Reshaping a helical minibinder against a Tsi6 domain protein

Target, a Tsi6 domain-containing protein from Gammaproteobacteria: MTATDRLSLLQYEHLGLDDVAAAEFKVALGELRKLALGDRYEHHAALHLGDIAEAENRQQLDQTKNWGIGFLQGLTCAQTLTEEQVRALRGVFQAAAKRSLARMPG

Starting binder, 65 residues long: MEEALKALEAAFEEKLQALIEEINDSDGGLSDDEIQEKIDDLLGWFYAGQYAIWLVFQEKKEEEN

Folding the sequences together gives this model.
């Protein structure tokens, strides 16, 4: 684990997310931390969750969600996660996307 | 790393084929912009996956040193 990974979490707290986006990110981050993926993978997954929470429209949401799911697929292909972890992480990304979608006017 | 990349590439080809079939089945029902968005989303998925694989093998190299 490096200082960069800790700084990335702090950067999301200081990126000026609006109150709703910040609340959604904190929920998703809590779910992510329960998976105990290790700091490096948790950090990068958290960046994807932040991007999902920051999405301003449906197109941005779809894009950021797909980036997160692709990241998960790469971890899966590298055989670094158990099947349970893969399923749980996919659920974390999907739930974050659903919360962000529900926030959008259209 | 090569085996992981091959697995990701196989999944990409499956998704790409499915996208091509979706476009053809729509018979013009998807605008050019909609098609471009779907392509960009698939590429983003693929690039993010490649990056994740790189991270795994970069970490393994660091642990060996």

The site was mostly helical. The binder's second helix lay along the target's Q59 to A78 stretch, placing W45, A48, G49, A52 and I53 around the target's G70, F71 and G74. Its far end reached the target's R40, Y41 and H44, while the first helix brought A4, A7 and L8 against the target's C77.

All structures and binding outcomes here were computed, not measured. Each step altered the best design so far, called the reference.

Step 1. E62→Y: no predicted change in binding. The binder's glutamate had formed a salt bridge with the target's R40, whereas tyrosine found no lasting partner. That charge pair, near the binder's end, apparently contributed little. The starting design remained the reference.

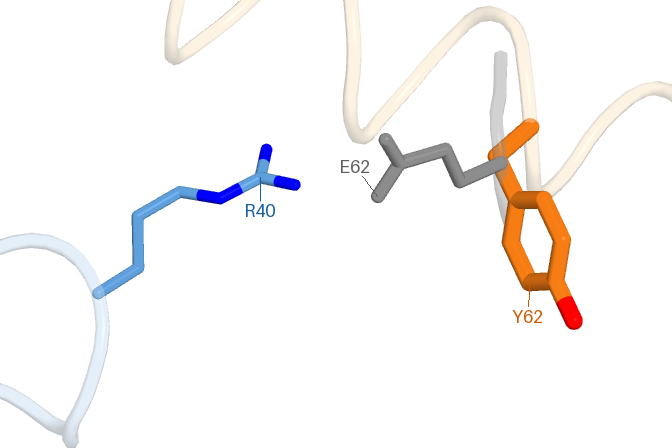
E62→Y beside the target's R40, with the old side chain gray, the new one orange and target residues blue. Each close-up shows one of several predicted models, with close polar atoms joined by dashes; the text goes by what most predictions agree on, which may be fewer bonds.

Step 2. D41→T on the binder: predicted binding went up against the reference. Aspartate had only grazed the target's Q63 and N66, but threonine settled against N66. An uncharged side chain with a methyl group may sit more comfortably beside these neutral amides. The change was kept.

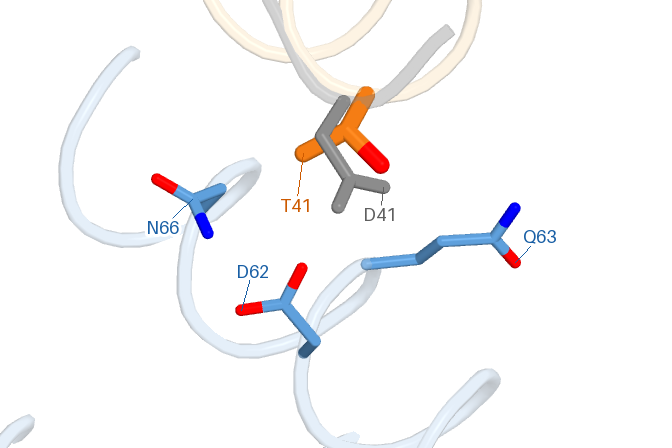
D41→T near the target's D62, Q63 and N66.

Step 3. Adding L8→Y + W45→V + L55→P was expected to make binding much weaker. The variant could not be placed reliably on the target. In the reference, L8 had touched the target's Q73 and C77, W45 had covered the surface around G70, and L55 had met R40, H44 and F71. Losing the broad tryptophan ring and putting proline in a helix are both plausible causes, though neither was tested alone.

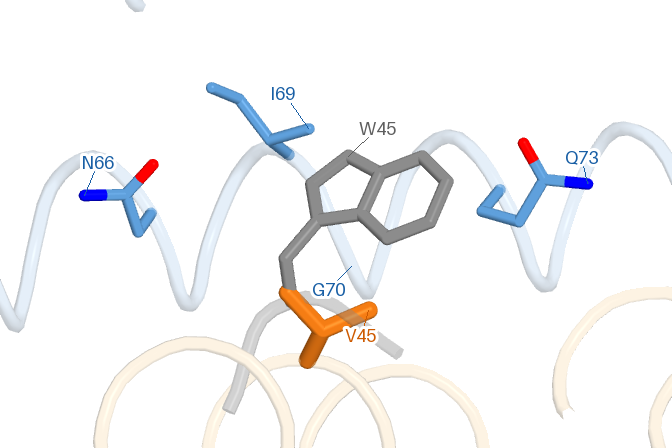
W45→V with the target's N66, I69, G70 and Q73.

Step 4. A52→V + L55→E + E62→D: a far worse predicted binder. Valine kept alanine's target neighbours, F71, G74 and L75, and may have crowded them. E55 hydrogen bonded to the target's H44 but gave up leucine's nonpolar contact with F71, and the shorter aspartate lost the salt bridge to R40. Since step 1 had tolerated losing that bridge, the other two changes are likelier culprits.

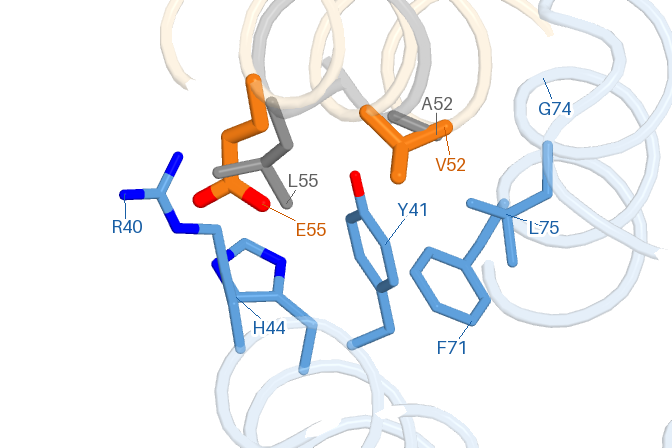
A52→V and L55→E among the target's R40, Y41, H44, F71, G74 and L75.

Step 5. A48→V + A52→T + V56→I on the binder: predicted binding fell far below the reference. V48 and T52 touched the same target residues as the alanines had, while I56 traded the target's Y41 and T80 for L75. The backbone hydrogen bond between binder G49 and target G70 also disappeared. Three bulkier, beta-branched side chains may together have kept the helix from seating closely.

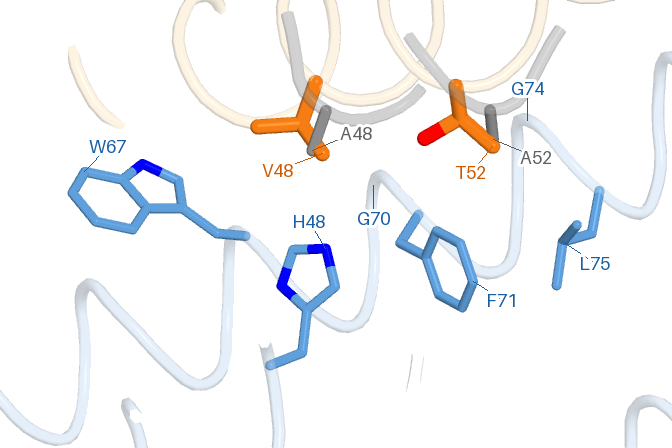
A48→V and A52→T facing the target's H48, W67, G70, F71, G74 and L75.

Step 6. Adding A52→Y was predicted to weaken binding greatly. Alanine had nestled against the target's F71, G74 and L75. Tyrosine held on to F71 but left the other two, reaching over to hydrogen bond with the target's H44 and H48, and binder G49 again lost its backbone bond. This lone change suggests that a close fit at position 52 was worth more than new polar contacts.

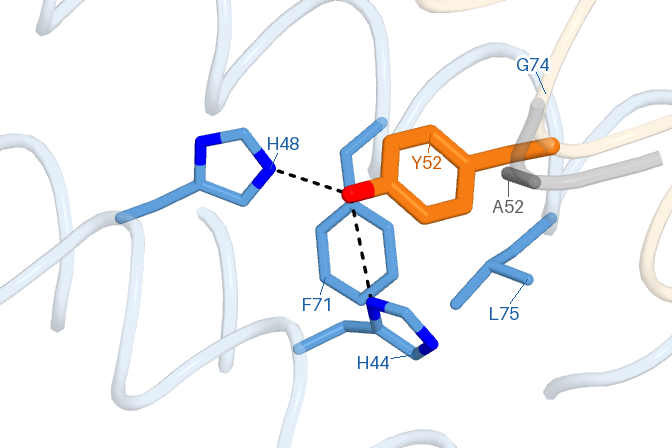
A52→Y with the target's H44, H48, F71, G74 and L75.

Step 7. A4→S + F57→Y + K60→R: a better binder, by prediction. Serine kept alanine's contact with the target's A78 and hydrogen bonded to the backbone of C77. Arginine bonded to the backbone of the target's A78, which lysine had only brushed, while Y57 made no consistent contact. Carbonyls at the end of a helix are often free to accept such bonds, which may explain the gain. All three changes entered the reference.

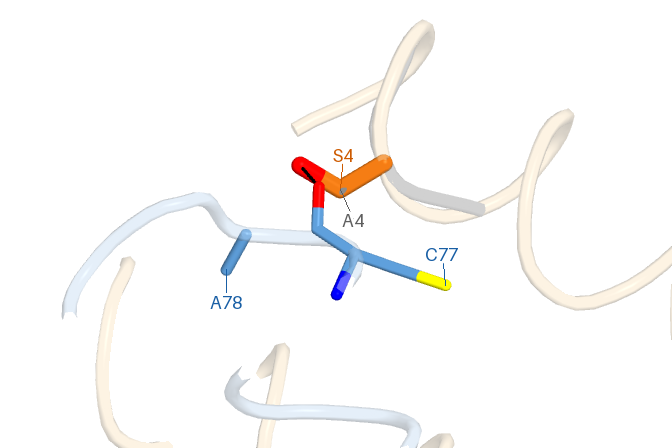
A4→S next to the target's C77 and A78.

Step 8. I53→Y + V56→A + E59→P on the binder: modelled binding dropped sharply against the reference. Position 53 moved from the target's G74 to C77 and A78. A56 scarcely reached the target's Y41, A78 and T80, where valine had rested, and proline removed E59's hydrogen bond to Y41. Lost packing and a distorted helix could both have contributed.

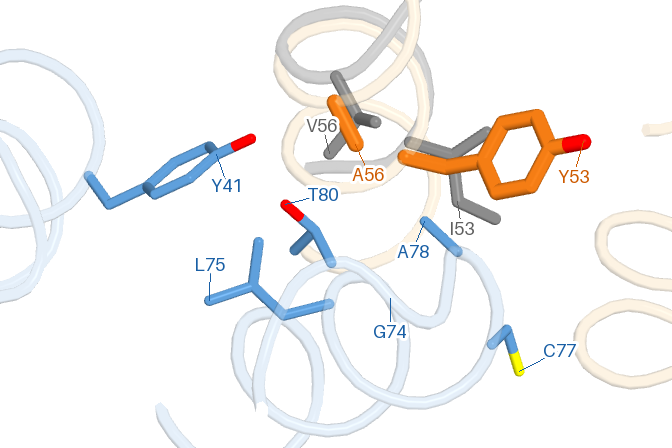
V56→A and I53→Y near the target's Y41, G74, L75, C77, A78 and T80.

Step 9. Adding I53→V was expected to leave binding about the same. Valine lay against the target's G74 just as isoleucine had, so the extra carbon seemed dispensable. The reference kept I53.

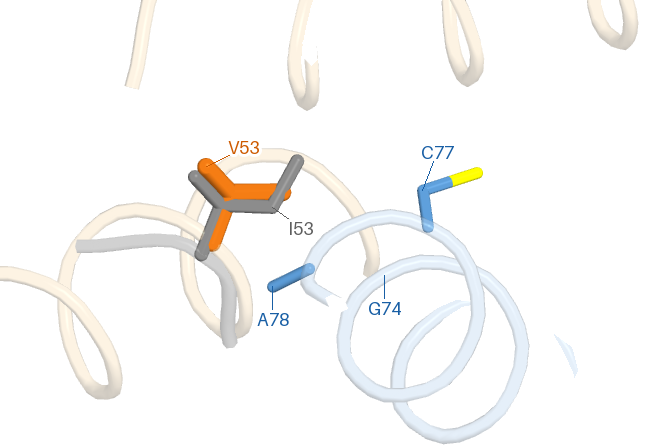
I53→V beside the target's G74, C77 and A78.

Step 10. T41→E + G49→L + I53→K: a much poorer predicted binder. No dependable bound arrangement emerged. Previously T41 had leaned on the target's Q63 and N66, G49 had met G70 backbone to backbone, and I53 had covered G74. Facing glycines let helices approach very closely, so leucine may have acted as a wedge, although the two new charges could also have hurt.

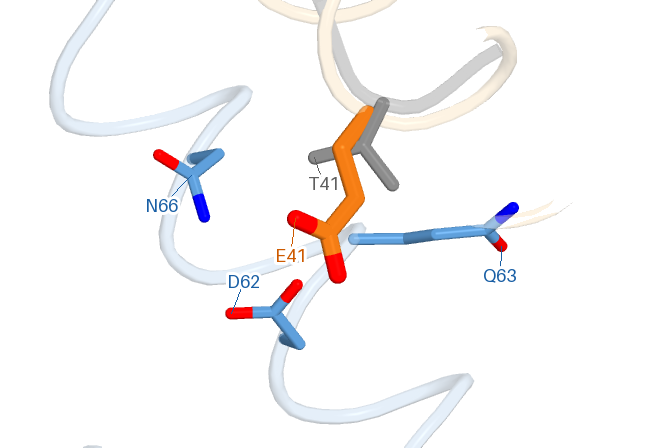
T41→E, laid onto the earlier design's pose, near the target's D62, Q63 and N66.

Step 11. W45→S + Y51→V + Q58→E on the binder: computed binding went down against the reference. Tryptophan had spanned the target's N66, I69, G70 and Q73, whereas serine offered just a hydrogen bond to the N66 backbone. Valine lost tyrosine's hydrogen bond and most of its contact with the target's H44, and position 58 stayed marginal. Removing two aromatic rings probably left too much surface uncovered.

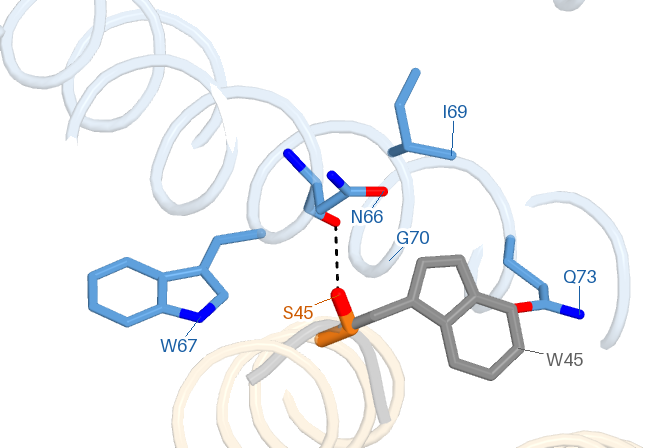
W45→S over the target's N66, W67, I69, G70 and Q73.

Step 12. Adding W45→Y + G49→H + R60→F was predicted to make binding far weaker. The complex was too uncertain to read new contacts from. The changes shrank the ring at 45, removed the arginine that had bonded to the target's A78, and put bulk opposite its G70. As in step 10, crowding at binder position 49 is a reasonable but unproven explanation.

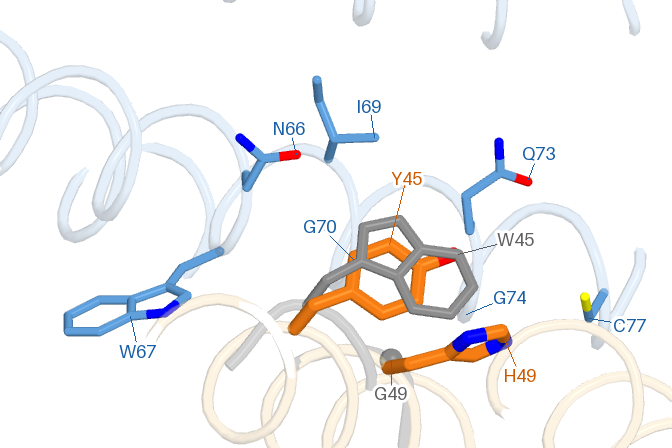
W45→Y and G49→H along the target's N66, W67, I69, G70, Q73, G74 and C77.

Step 13. A48→I: essentially no change in predicted binding. Isoleucine kept the target's W67 and F71 as neighbours and exchanged G70 for H48. Binder T41 gained hydrogen bonds to the target's Q63 and W67, while G49 lost its backbone bond. Gains and losses may have cancelled, and the reference stayed as it was.

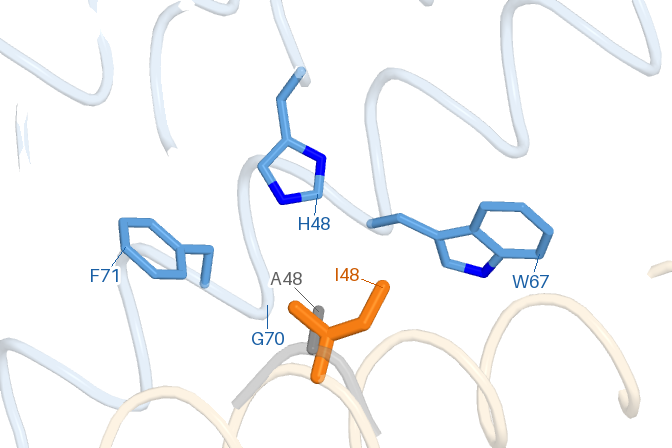
A48→I among the target's H48, W67, G70 and F71.

Step 14. A11→I + D40→E + A48→I on the binder: predicted binding rose above the reference. I11 pressed against the target's Q73, which alanine had hardly reached. E40 stayed at the fringe, and I48 repeated its contacts from step 13. Because A48→I alone had been neutral, the added packing at position 11 is a plausible source of the gain, though E40 or the combination may have mattered. All three were carried forward.

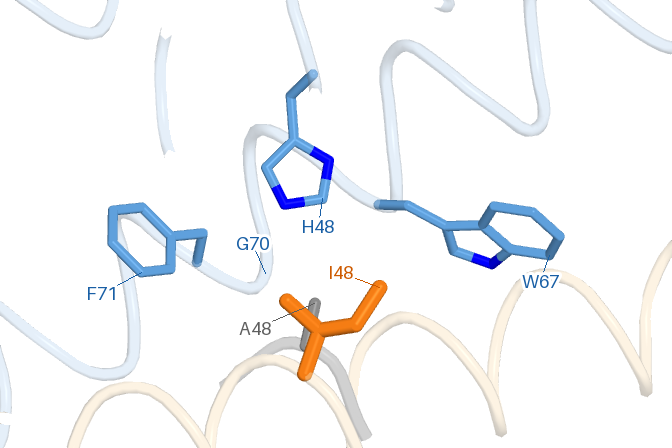
A48→I with the target's H48, W67, G70 and F71.

Step 15. Adding I48→E was expected to make little difference to binding. Glutamate preserved isoleucine's contacts with the target's H48, W67 and F71 and hydrogen bonded to H44 and H48. Binder G49 also regained its backbone bond. The cost of partly burying a charge may have offset these gains, and I48 stayed.

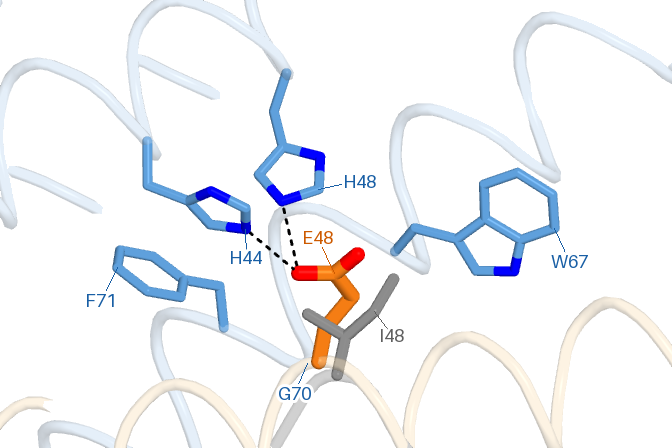
I48→E near the target's H44, H48, W67, G70 and F71.

Step 16. E40→K + I48→K + Y51→F: no real change in modelled binding. Binder position 40 remained peripheral. K48 lay against the target's H48, W67 and F71 as isoleucine had, presumably using its hydrocarbon stem, and F51 kept the target's H44 while adding F71. Position 48 thus seemed to accept either charge. The reference was unchanged.

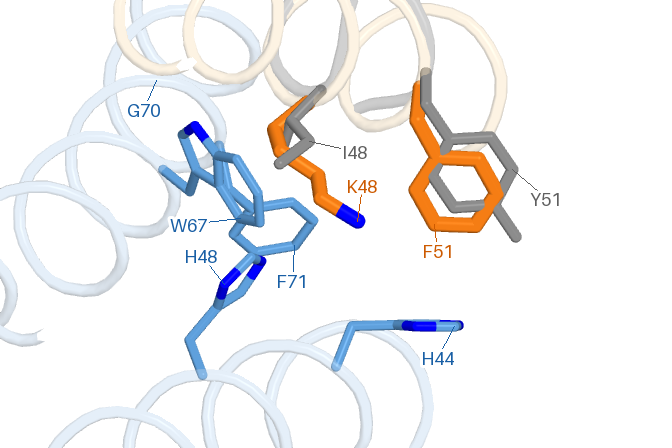
I48→K and Y51→F beside the target's H44, H48, W67, G70 and F71.

The best design came from step 14 and was predicted to bind far better than the start, with a confidently modelled interface. It carried A4→S + A11→I + D40→E + D41→T + A48→I + F57→Y + K60→R.

Final sequence: MEESLKALEAIFEEKLQALIEEINDSDGGLSDDEIQEKIETLLGWFYIGQYAIWLVYQERKEEEN

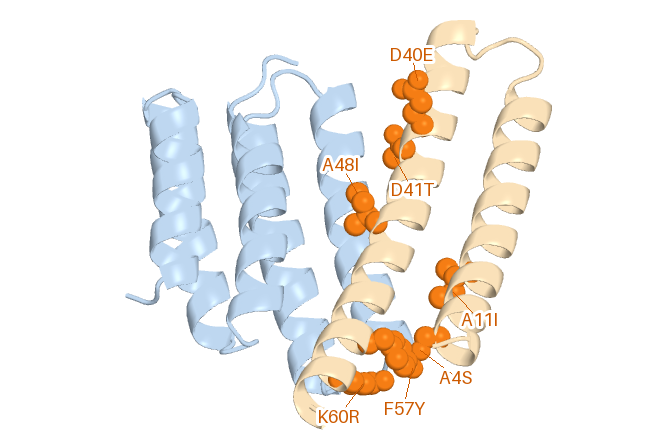
The final complex, with the target pale blue, the binder pale orange and side chains that differ from the start as orange spheres.

For this target, the predictions favor a helix lying close against its G70 and G74, with small residues at binder positions 49 and 52. Around that centre, the best design kept aromatic rings at 45 and 51 and aliphatic side chains at 8, 53, 55 and 56, although most were only varied in groups. Threonine was preferred to aspartate at 41. At the rim, the favored combinations included hydrogen bond donors at 4 and 60 for the backbone of the target's C77 and A78, and isoleucine at 11 against its Q73.

Binder positions 40, 48 and 62 looked permissive. The predictions argue most directly against a large residue at 52, and more tentatively against replacing G49, shrinking the surrounding hydrophobic side chains or putting proline in the second helix.